A phenylalanine on a strand of the bacterial small ribosomal subunit protein uS8 is the landmark of this site, a broad aromatic ring with a proline beside it and lysines close by. The binder is a nanobody of 123 residues, numbered sequentially along its chain, as is the target. All structures and outcomes here are computed, with each effect inferred by comparing predicted interfaces and nothing measured.

The target sequence is: MNFMDSISNMIIMLKNASLAGKESISFPSSKIKNAIAECLKKEGYVGQVSKKVKKGFPVLEIELVYTDKTPKITEVERISKQSRRVYFKMKDIHSIRNGSGLLVLSTPKGILSGKEARKEQVGGEALFKLW

The starting nanobody is: QVQLQESGGGLVQAGGSLRLSCAASGQGVRNYYMGWFRQAPGKEREFVALISPDGSDTYYADSVQGRFTISRDNAETTVYLQMNSLKPEDTAVYYCAAFYGSWLQSGNPQFYWGQGTQVTVSS

In silico complex, binder last:
Amino acid sequence: MNFMDSISNMIIMLKNASLAGKESISFPSSKIKNAIAECLKKEGYVGQVSKKVKKGFPVLEIELVYTDKTPKITEVERISKQSRRVYFKMKDIHSIRNGSGLLVLSTPKGILSGKEARKEQVGGEALFKLW
Amino acid sequence: QVQLQESGGGLVQAGGSLRLSCAASGQGVRNYYMGWFRQAPGKEREFVALISPDGSDTYYADSVQGRFTISRDNAETTVYLQMNSLKPEDTAVYYCAAFYGSWLQSGNPQFYWGQGTQVTVSS
């Protein structure tokens, strides 16, 4: 496939930049990428999320997180794809890796982690998981 | 090597609509982010809208949010800007732009521009 969806590109780049030890990574600005980045920040998987301009172009810059030189993000898995959307009801949402990982969903209440979606009693489209 | 050609500009009354098109050609252009910028007389070129290679992700300048819609047809390698509720302040030369997403990670990829198309909104 010559194309990869925007979310897949984002999470793969986050993983690769983290494994390479980079301080931050930048993406072309997007409402959904900003919402994903804020969700990841809230759950401690990334640091500061900043809107910047490079050569006139709006850019989302994301600070990467490390503990004892180990990146917080080590693996990513795209769940829902354009060819097949995957939806979870609130009751079907489960912890990832005994609470050490993160499931991210698009819900009627915004981009939420699995934990937040259960607390808010909503289901949604399962975008990806990471750990 | 990417070539971009804009069309669809013109004169329109305030409150009216126009649809801009940008025909793109070149190897791998379907994998490029594409967008629209504009330059009004006496002003710097400013960002208007952006769309991802697969068309699934868009972003707009605050000044056009809710009035303009960017879309793309990858079968035809064409990007559109539907401009509704036009205001005199939208008067500008509109430029199509293309770039490969890794530019932001790896430094200096080519940023391609079209020749521009004039949009004039009369009161």

The landmark is target Phe57, and the starting binder meets it with framework Phe37, CDR2 Leu50 and CDR3 Phe99. Phe99 also rests on target Pro28, as does CDR1 Tyr33. Further along CDR3, binder Leu104 and Gln105 cover a hydrophobic stretch around target Ile25 and Phe27. Every mutation is in the binder, and each candidate is built on and compared with the running best, initially this starting design.

The first candidate carries p.Pro53Gly, p.Ser56Asp and p.Gln105Glu. Against the target, this form is predicted to perform worse than the running best. The two CDR2 residues only graze target Phe3 and Gln82 beforehand, whereas binder Gln105 lies against target Met13 and Ile25 and hydrogen-bonds to the Ser26 backbone. The variant has no reliable pose, so its contacts cannot show which change matters.

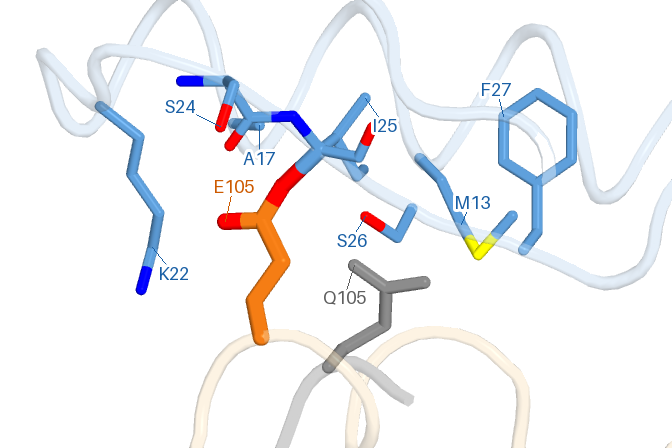
Binder p.Gln105Glu near target Met13, Ile25 and Ser26, with the old side chain gray, the new one orange and target residues blue. Here and below, any dashes link polar atoms that lie close in one sampled model; the text counts only contacts that most of the models share.

For the variant with p.Tyr33Trp and p.Tyr59Phe, predicted binding deteriorates sharply. Binder Tyr33 in CDR1 sits on target Pro28 and hydrogen-bonds to Lys33, while binder Tyr59 in CDR2 covers target Ser29, Ser30 and Pro58. Both mutations keep an aromatic ring but remove a hydroxyl, which may matter on this partly polar surface. The model cannot place the variant with confidence.

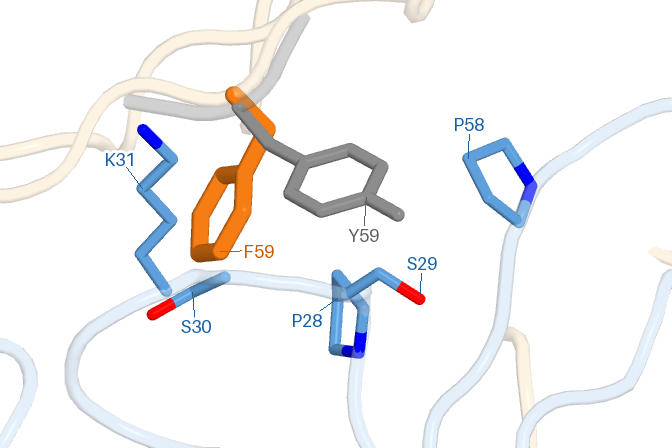
Binder p.Tyr59Phe, overlaid on the earlier pose beside target Ser29, Ser30 and Pro58.

Per the model, combining p.Tyr33Trp, p.Tyr59Gln and p.Phe99Lys probably impairs recognition of the target severely. Three aromatic contacts change at once, and lysine brings a charge to the spot where binder Phe99 lies on target Pro28 and Phe57. That is a plausible liability, although no trustworthy pose emerges to confirm it.

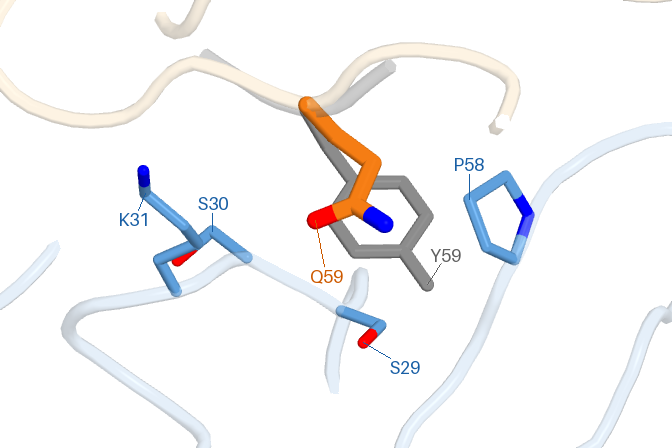
Binder p.Tyr59Gln beside target Ser29, Ser30 and Pro58.

Owing to p.Arg30Trp, p.Tyr33Met and p.Asp54Val, the complex is expected to weaken greatly. Binder Arg30 in CDR1 merely brushes target Phe3, but Tyr33 and Asp54 hydrogen-bond to target Lys33 and Gln82, and their greasy replacements are poor substitutes in that role. The variant's placement is uncertain. Every candidate altering Tyr33 has fared badly, though always with other mutations present.

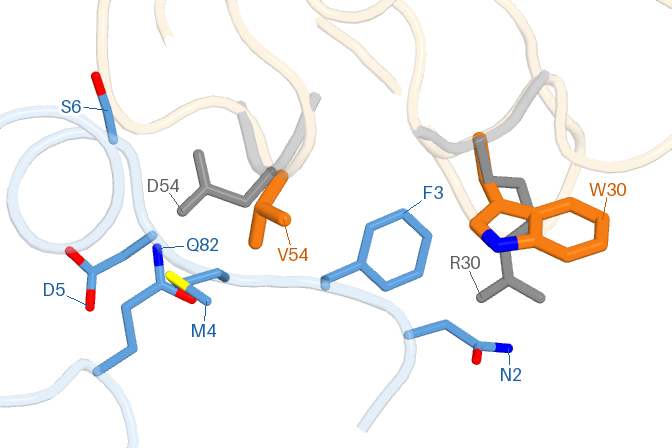
Binder p.Asp54Val and p.Arg30Trp, overlaid on the earlier pose near target Phe3, Ser6 and Gln82.

The next candidate joins p.Ser52Thr, p.Leu104Phe and p.Gln105Thr, and against the target it is predicted to perform far worse than the running best. Binder Ser52 in CDR2 has no lasting contact, while Leu104 nestles against target Phe27, Pro28 and Val59. A rigid ring may not fit there, and threonine has less reach than Gln105. With no dependable pose, both ideas remain conjecture.

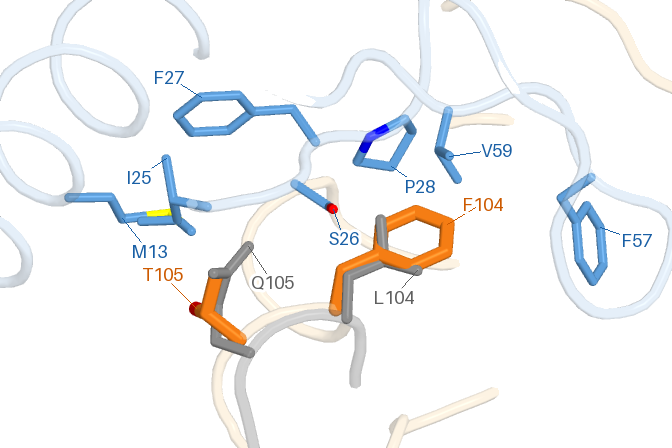
Binder p.Leu104Phe and p.Gln105Thr near target Ile25, Phe27, Pro28 and Val59.

For the p.Ser52Leu and p.Gln105Thr variant, modelled binding falls steeply. Again no clear pose forms, so the change at binder Leu104 is not needed for such a loss. Threonine may fail to reproduce the contacts of Gln105 with target Met13, Ile25 and Ser26, or a larger residue at binder position 52 may disturb CDR2. These two candidates cannot separate the possibilities.

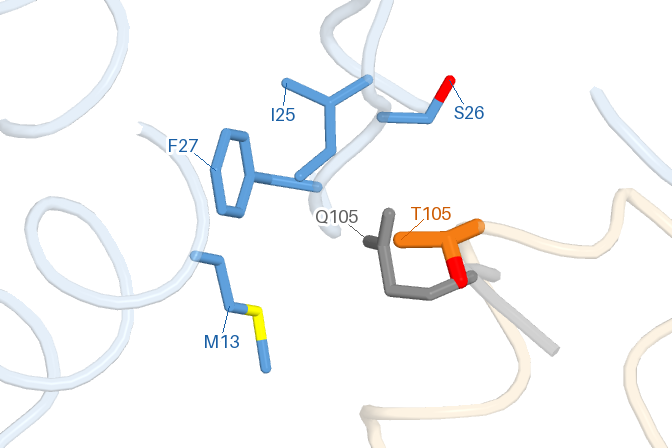
Binder p.Gln105Thr, overlaid on the earlier pose near target Met13, Ile25 and Ser26.

Per the model, p.Asn31Arg with p.Gln105Glu probably does heavy damage to recognition. Binder Asn31 in CDR1 makes only glancing contact with target Phe3, and arginine is much longer. Glutamate keeps the shape of Gln105 but adds a charge, which could be costly while this position lies against target Met13 and Ile25. The variant's binding mode is unresolved.

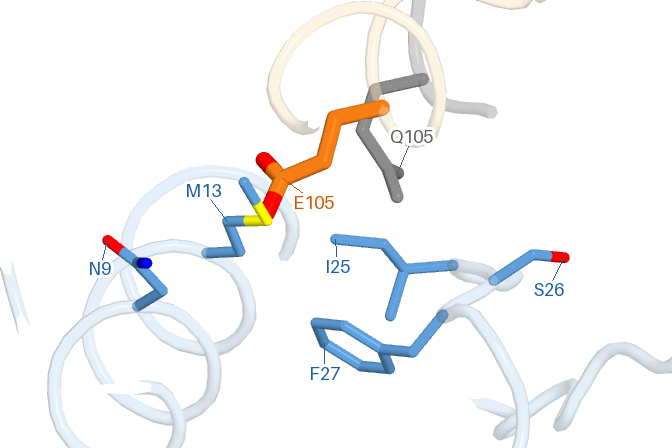
Binder p.Gln105Glu, overlaid on the earlier pose near target Met13, Ile25 and Phe27.

Owing to p.Val29Ile, p.Pro53Gly and p.Ser102Ala, the complex is predicted to strengthen greatly, and all three mutations pass into the new running best. In CDR3, binder Ser102 has no stable contact, whereas Ala102 tucks against target Met13, Ile25 and Phe27. A small nonpolar side chain plausibly suits that patch better than a hydroxyl. Binder Ile29 in CDR1 stays off the target and Gly53 still only skims Phe3, but either could shape its loop, so alanine cannot take sole credit.

The pose shifts as well. Binder Asp54 gains packing and a backbone hydrogen bond at target Ser6, and binder Phe47 trades target Pro58 for Gly56. Binder Phe37 leaves target Phe57, and binder Asp57 loses its bond to target Ser30.

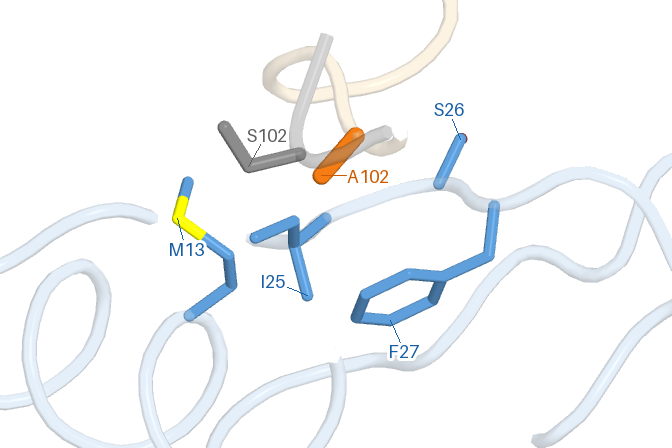
Binder p.Ser102Ala beside target Met13, Ile25 and Phe27, with the old binder overlaid on the new pose.

Against the target, the form with p.Phe99Trp and p.Gly101Arg is expected to perform much worse than the running best. Binder Trp99 keeps target Phe57 but loses Pro28. Gly101 lies lightly along target Ser26 to Pro28, while Arg101 reaches out to pack and hydrogen-bond with target Asn9. Meanwhile binder Asp54 loses target Ser6, and Tyr59 loses a bond to the target Ser29 backbone. The added bulk seems to unseat more than the new contacts repay.

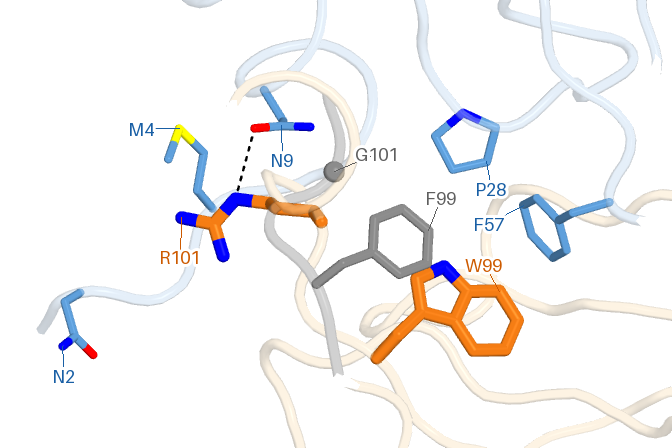
Binder p.Gly101Arg and p.Phe99Trp near target Asn9, Pro28 and Phe57.

For the variant carrying p.Arg30Ser and p.Tyr100Asp, binding probably deteriorates a great deal, according to the model. In the running best, binder Arg30 leans on target Phe3 and CDR3 Tyr100 on target Met13. Both replacements are short and polar, and a carboxylate is an unlikely partner for methionine. No convincing pose is found.

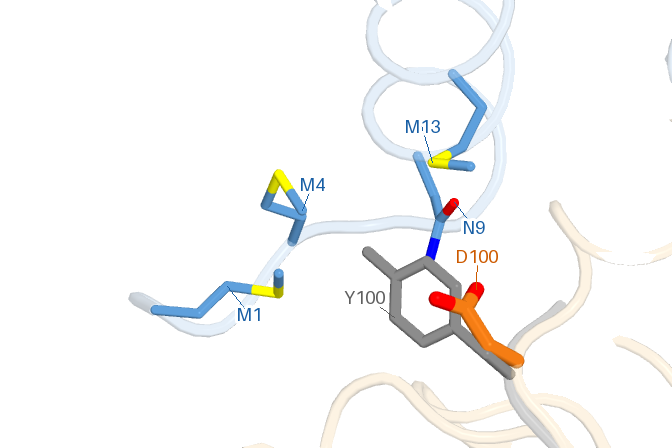
Binder p.Tyr100Asp, overlaid on the earlier pose near target Met4, Asn9 and Met13.

Per the model, p.Tyr100Leu together with p.Gln105Glu probably enhances recognition, and both join the running best. Binder Leu100 touches target Met13 more lightly than tyrosine does, so the ring appears dispensable. Glu105 retains the backbone pairing of Gln105 with target Ser24 and gives up a bond to Ser26, but packs on Glu23 and hydrogen-bonds to its backbone, despite their like charges. Binder Pro109 also gains contact with target Lys55.

Glutamate at this position features in two earlier losses, when position 105 starts out against target Met13 and Ile25. The shifted pose may give it a more polar setting, although its companion mutations differ too.

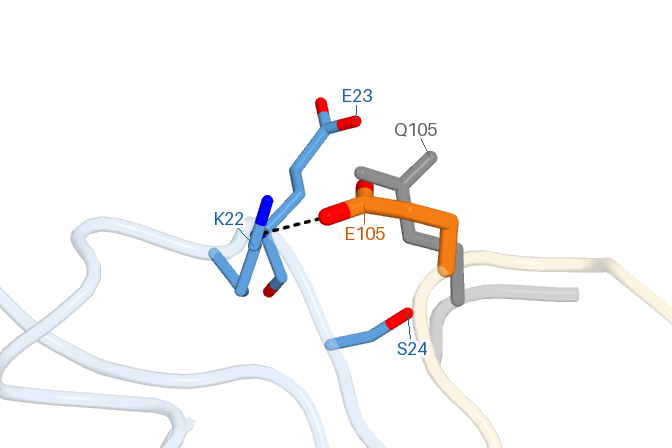
Binder p.Gln105Glu beside target Lys22, Glu23 and Ser24.

Owing to p.Leu50Thr and p.Phe99Val, the modelled complex weakens markedly. Both smaller side chains still meet target Phe57, but binder Val99 no longer reaches Pro28. Binder Asn31 also loses hydrogen bonds to the backbone of target Asn2 and Met4, and a few gains elsewhere do not compensate. Since tryptophan loses Pro28 as well, phenylalanine may be the size that bridges both target residues.

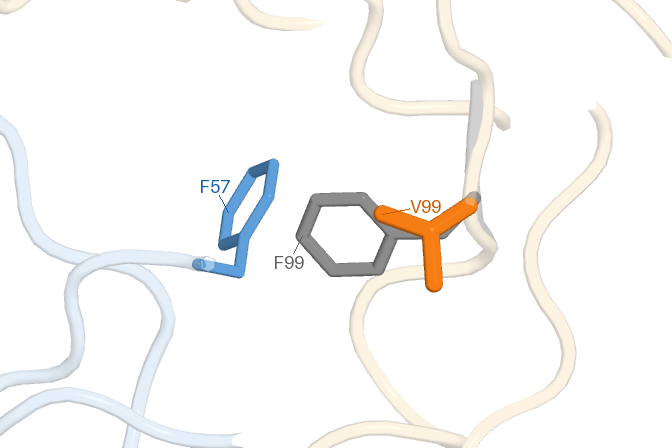
Binder p.Phe99Val beside target Phe57, with the old binder overlaid on the new pose.

Against the target, the p.Asp54Asn, p.Glu105Pro and p.Ser106Tyr form is predicted to fall well short of the running best. Binder Asn54 stays on target Phe3 and Asp5 but loses Ser6, whose backbone may prefer a carboxylate partner. Pro105, lacking a backbone amide hydrogen, packs on target Ser24 without the former bonds to Glu23 and Ser24. Tyr106 forfeits the backbone bond that binder Ser106 makes to target Lys54, and CDR1 loses its hold on target Phe3.

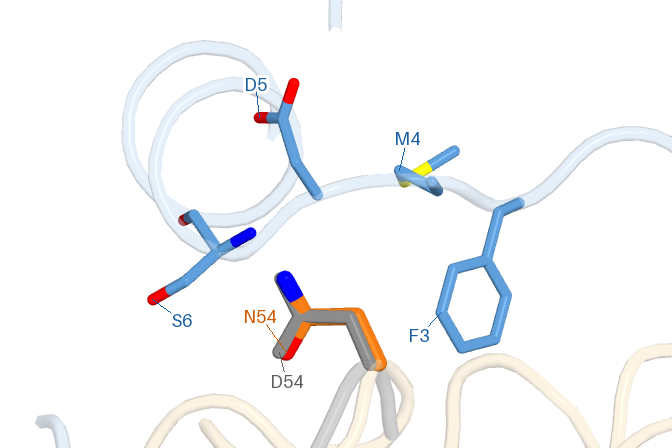
Binder p.Asp54Asn near target Phe3, Asp5 and Ser6.

For the p.Gly101Trp and p.Ser106Asn variant, predicted binding drops heavily, and no settled pose remains. Binder Gly101 sits just off target Met13, Ser26, Phe27 and Pro28, where an indole may have no room. That reading agrees with the arginine candidate, but the loss could also involve binder Ser106 and its bond to target Lys54.

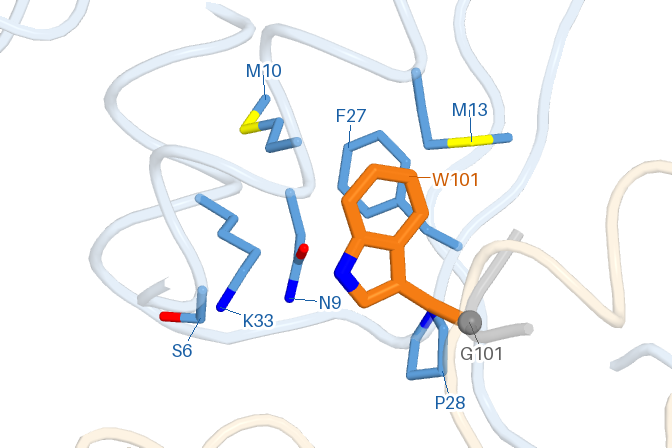
Binder p.Gly101Trp near target Met13, Phe27 and Pro28.

Per the model, p.Ala102Arg, p.Trp103Lys and p.Ser106Arg probably impair recognition profoundly. Binder Ala102 occupies the hydrophobic patch, and Trp103 pairs its backbone with target Ser26 while packing on Ser26, Phe27 and Val59. Long cationic side chains seem ill suited to those surfaces, and Arg106 would be near target Lys54. The prediction offers no credible pose to check this against.

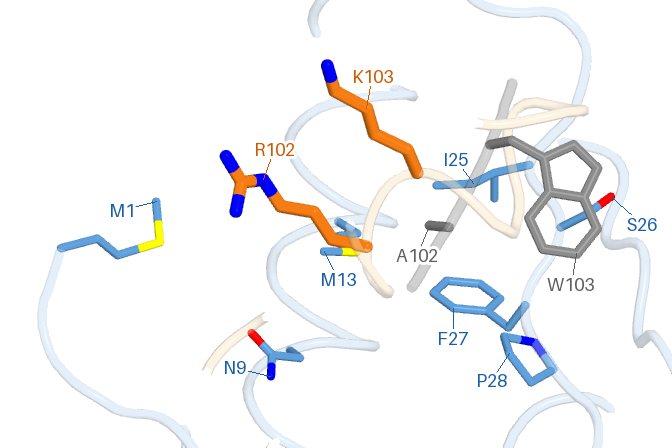
Binder p.Trp103Lys and p.Ala102Arg, overlaid on the earlier pose near target Met13, Ile25 and Phe27.

Owing to p.Ser56Gly, p.Trp103Leu and p.Ser106Gly, the complex is computed to weaken substantially. Binder Leu103 preserves the backbone pairing with target Ser26, but packs on Lys54 and Phe57 instead of Phe27 and Val59. Neither new glycine holds a contact, and binder Asp54 loses packing on target Phe3 and Asp5 along with its bond to Ser6. Keeping that one backbone pairing is apparently not enough.

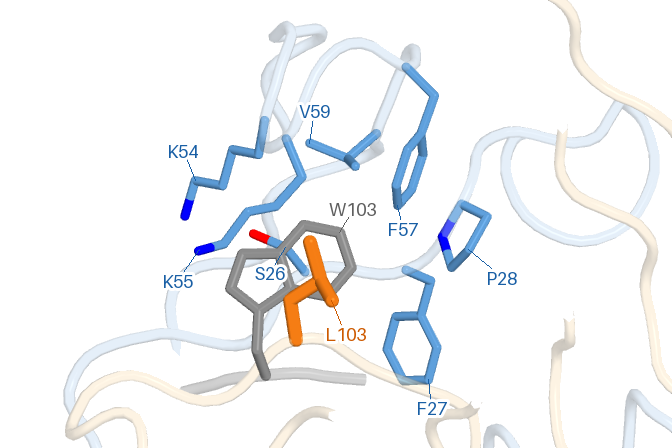
Binder p.Trp103Leu near target Ser26, Phe27, Lys54, Phe57 and Val59.

Against the target, the p.Ser56Asn and p.Leu100Met form is predicted to perform on a par with the running best, which stays unchanged. Binder Asn56 gives up a faint contact with target Ser6, and Met100 grazes target Met13 just as leucine does. Binder Asn31 gains packing on target Met4, while binder Asp57 loses a salt bridge to target Lys33. Both mutated positions look peripheral enough to accept modest changes.

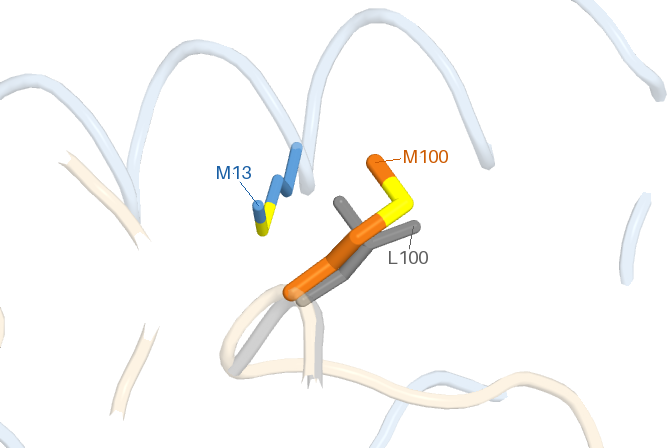
Binder p.Leu100Met beside target Met13.

For the variant with p.Phe99Trp and p.Asn108Pro, expected binding deteriorates strongly. Binder Phe99 spans target Pro28 and Phe57, and Asn108 in CDR3 rests on target Lys55. Tryptophan may again fit poorly, and proline may constrain the loop, but the pose is too uncertain to tell.

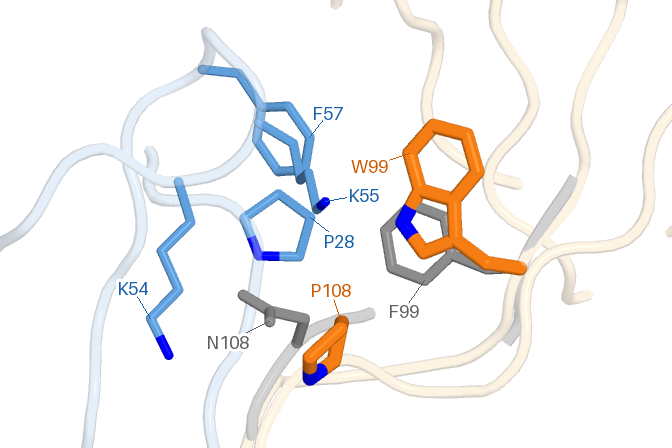
Binder p.Phe99Trp and p.Asn108Pro, overlaid on the earlier pose near target Pro28, Lys55 and Phe57.

The best design overall carries p.Val29Ile, p.Pro53Gly, p.Tyr100Leu, p.Ser102Ala and p.Gln105Glu. It is predicted to bind far better than the start, through a confidently modelled interface.

Its sequence is: QVQLQESGGGLVQAGGSLRLSCAASGQGIRNYYMGWFRQAPGKEREFVALISGDGSDTYYADSVQGRFTISRDNAETTVYLQMNSLKPEDTAVYYCAAFLGAWLESGNPQFYWGQGTQVTVSS

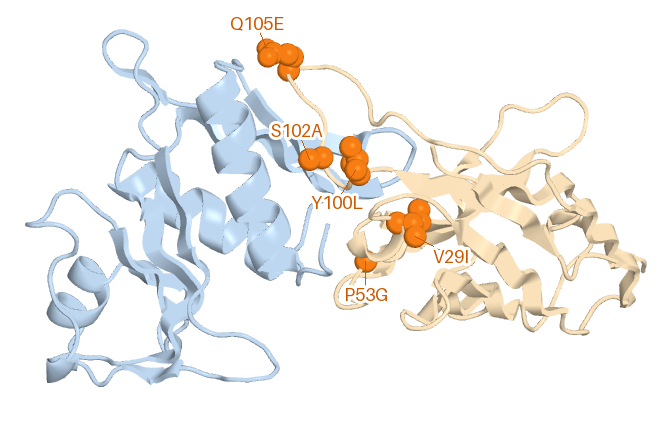
The final complex, with the target pale blue, the binder pale orange and side chains that differ from the start as orange spheres.

The predictions favor a binder that surrounds target Phe57 with hydrophobic side chains, here Phe47, Leu50, Phe99 and Phe111, with Phe99 also reaching target Pro28. They favor a compact stretch of CDR3 along the neighboring target strand: glycine at binder position 101, alanine at 102 against target Met13, Ile25 and Phe27, and tryptophan at 103 over target Phe27 and Val59. Backbone hydrogen bonds tie this loop to target Ser24, Ser26 and Lys54. Leucine or methionine serves at binder position 100, and glutamate suits 105 in the shifted pose.

Around that core, the favored design keeps binder Tyr33 and Tyr59 for both packing and hydrogen bonding, Asn31 and Asp54 to engage the backbone of the target's N-terminal segment, and Arg30 against target Phe3. The predictions disfavor bulk at binder position 101, resizing Phe99, charges on the hydrophobic core and changes that break the backbone pairing of CDR3. Because every candidate combines mutations, these preferences are inferences about individual positions, and whether any of the designs really binds is unknown.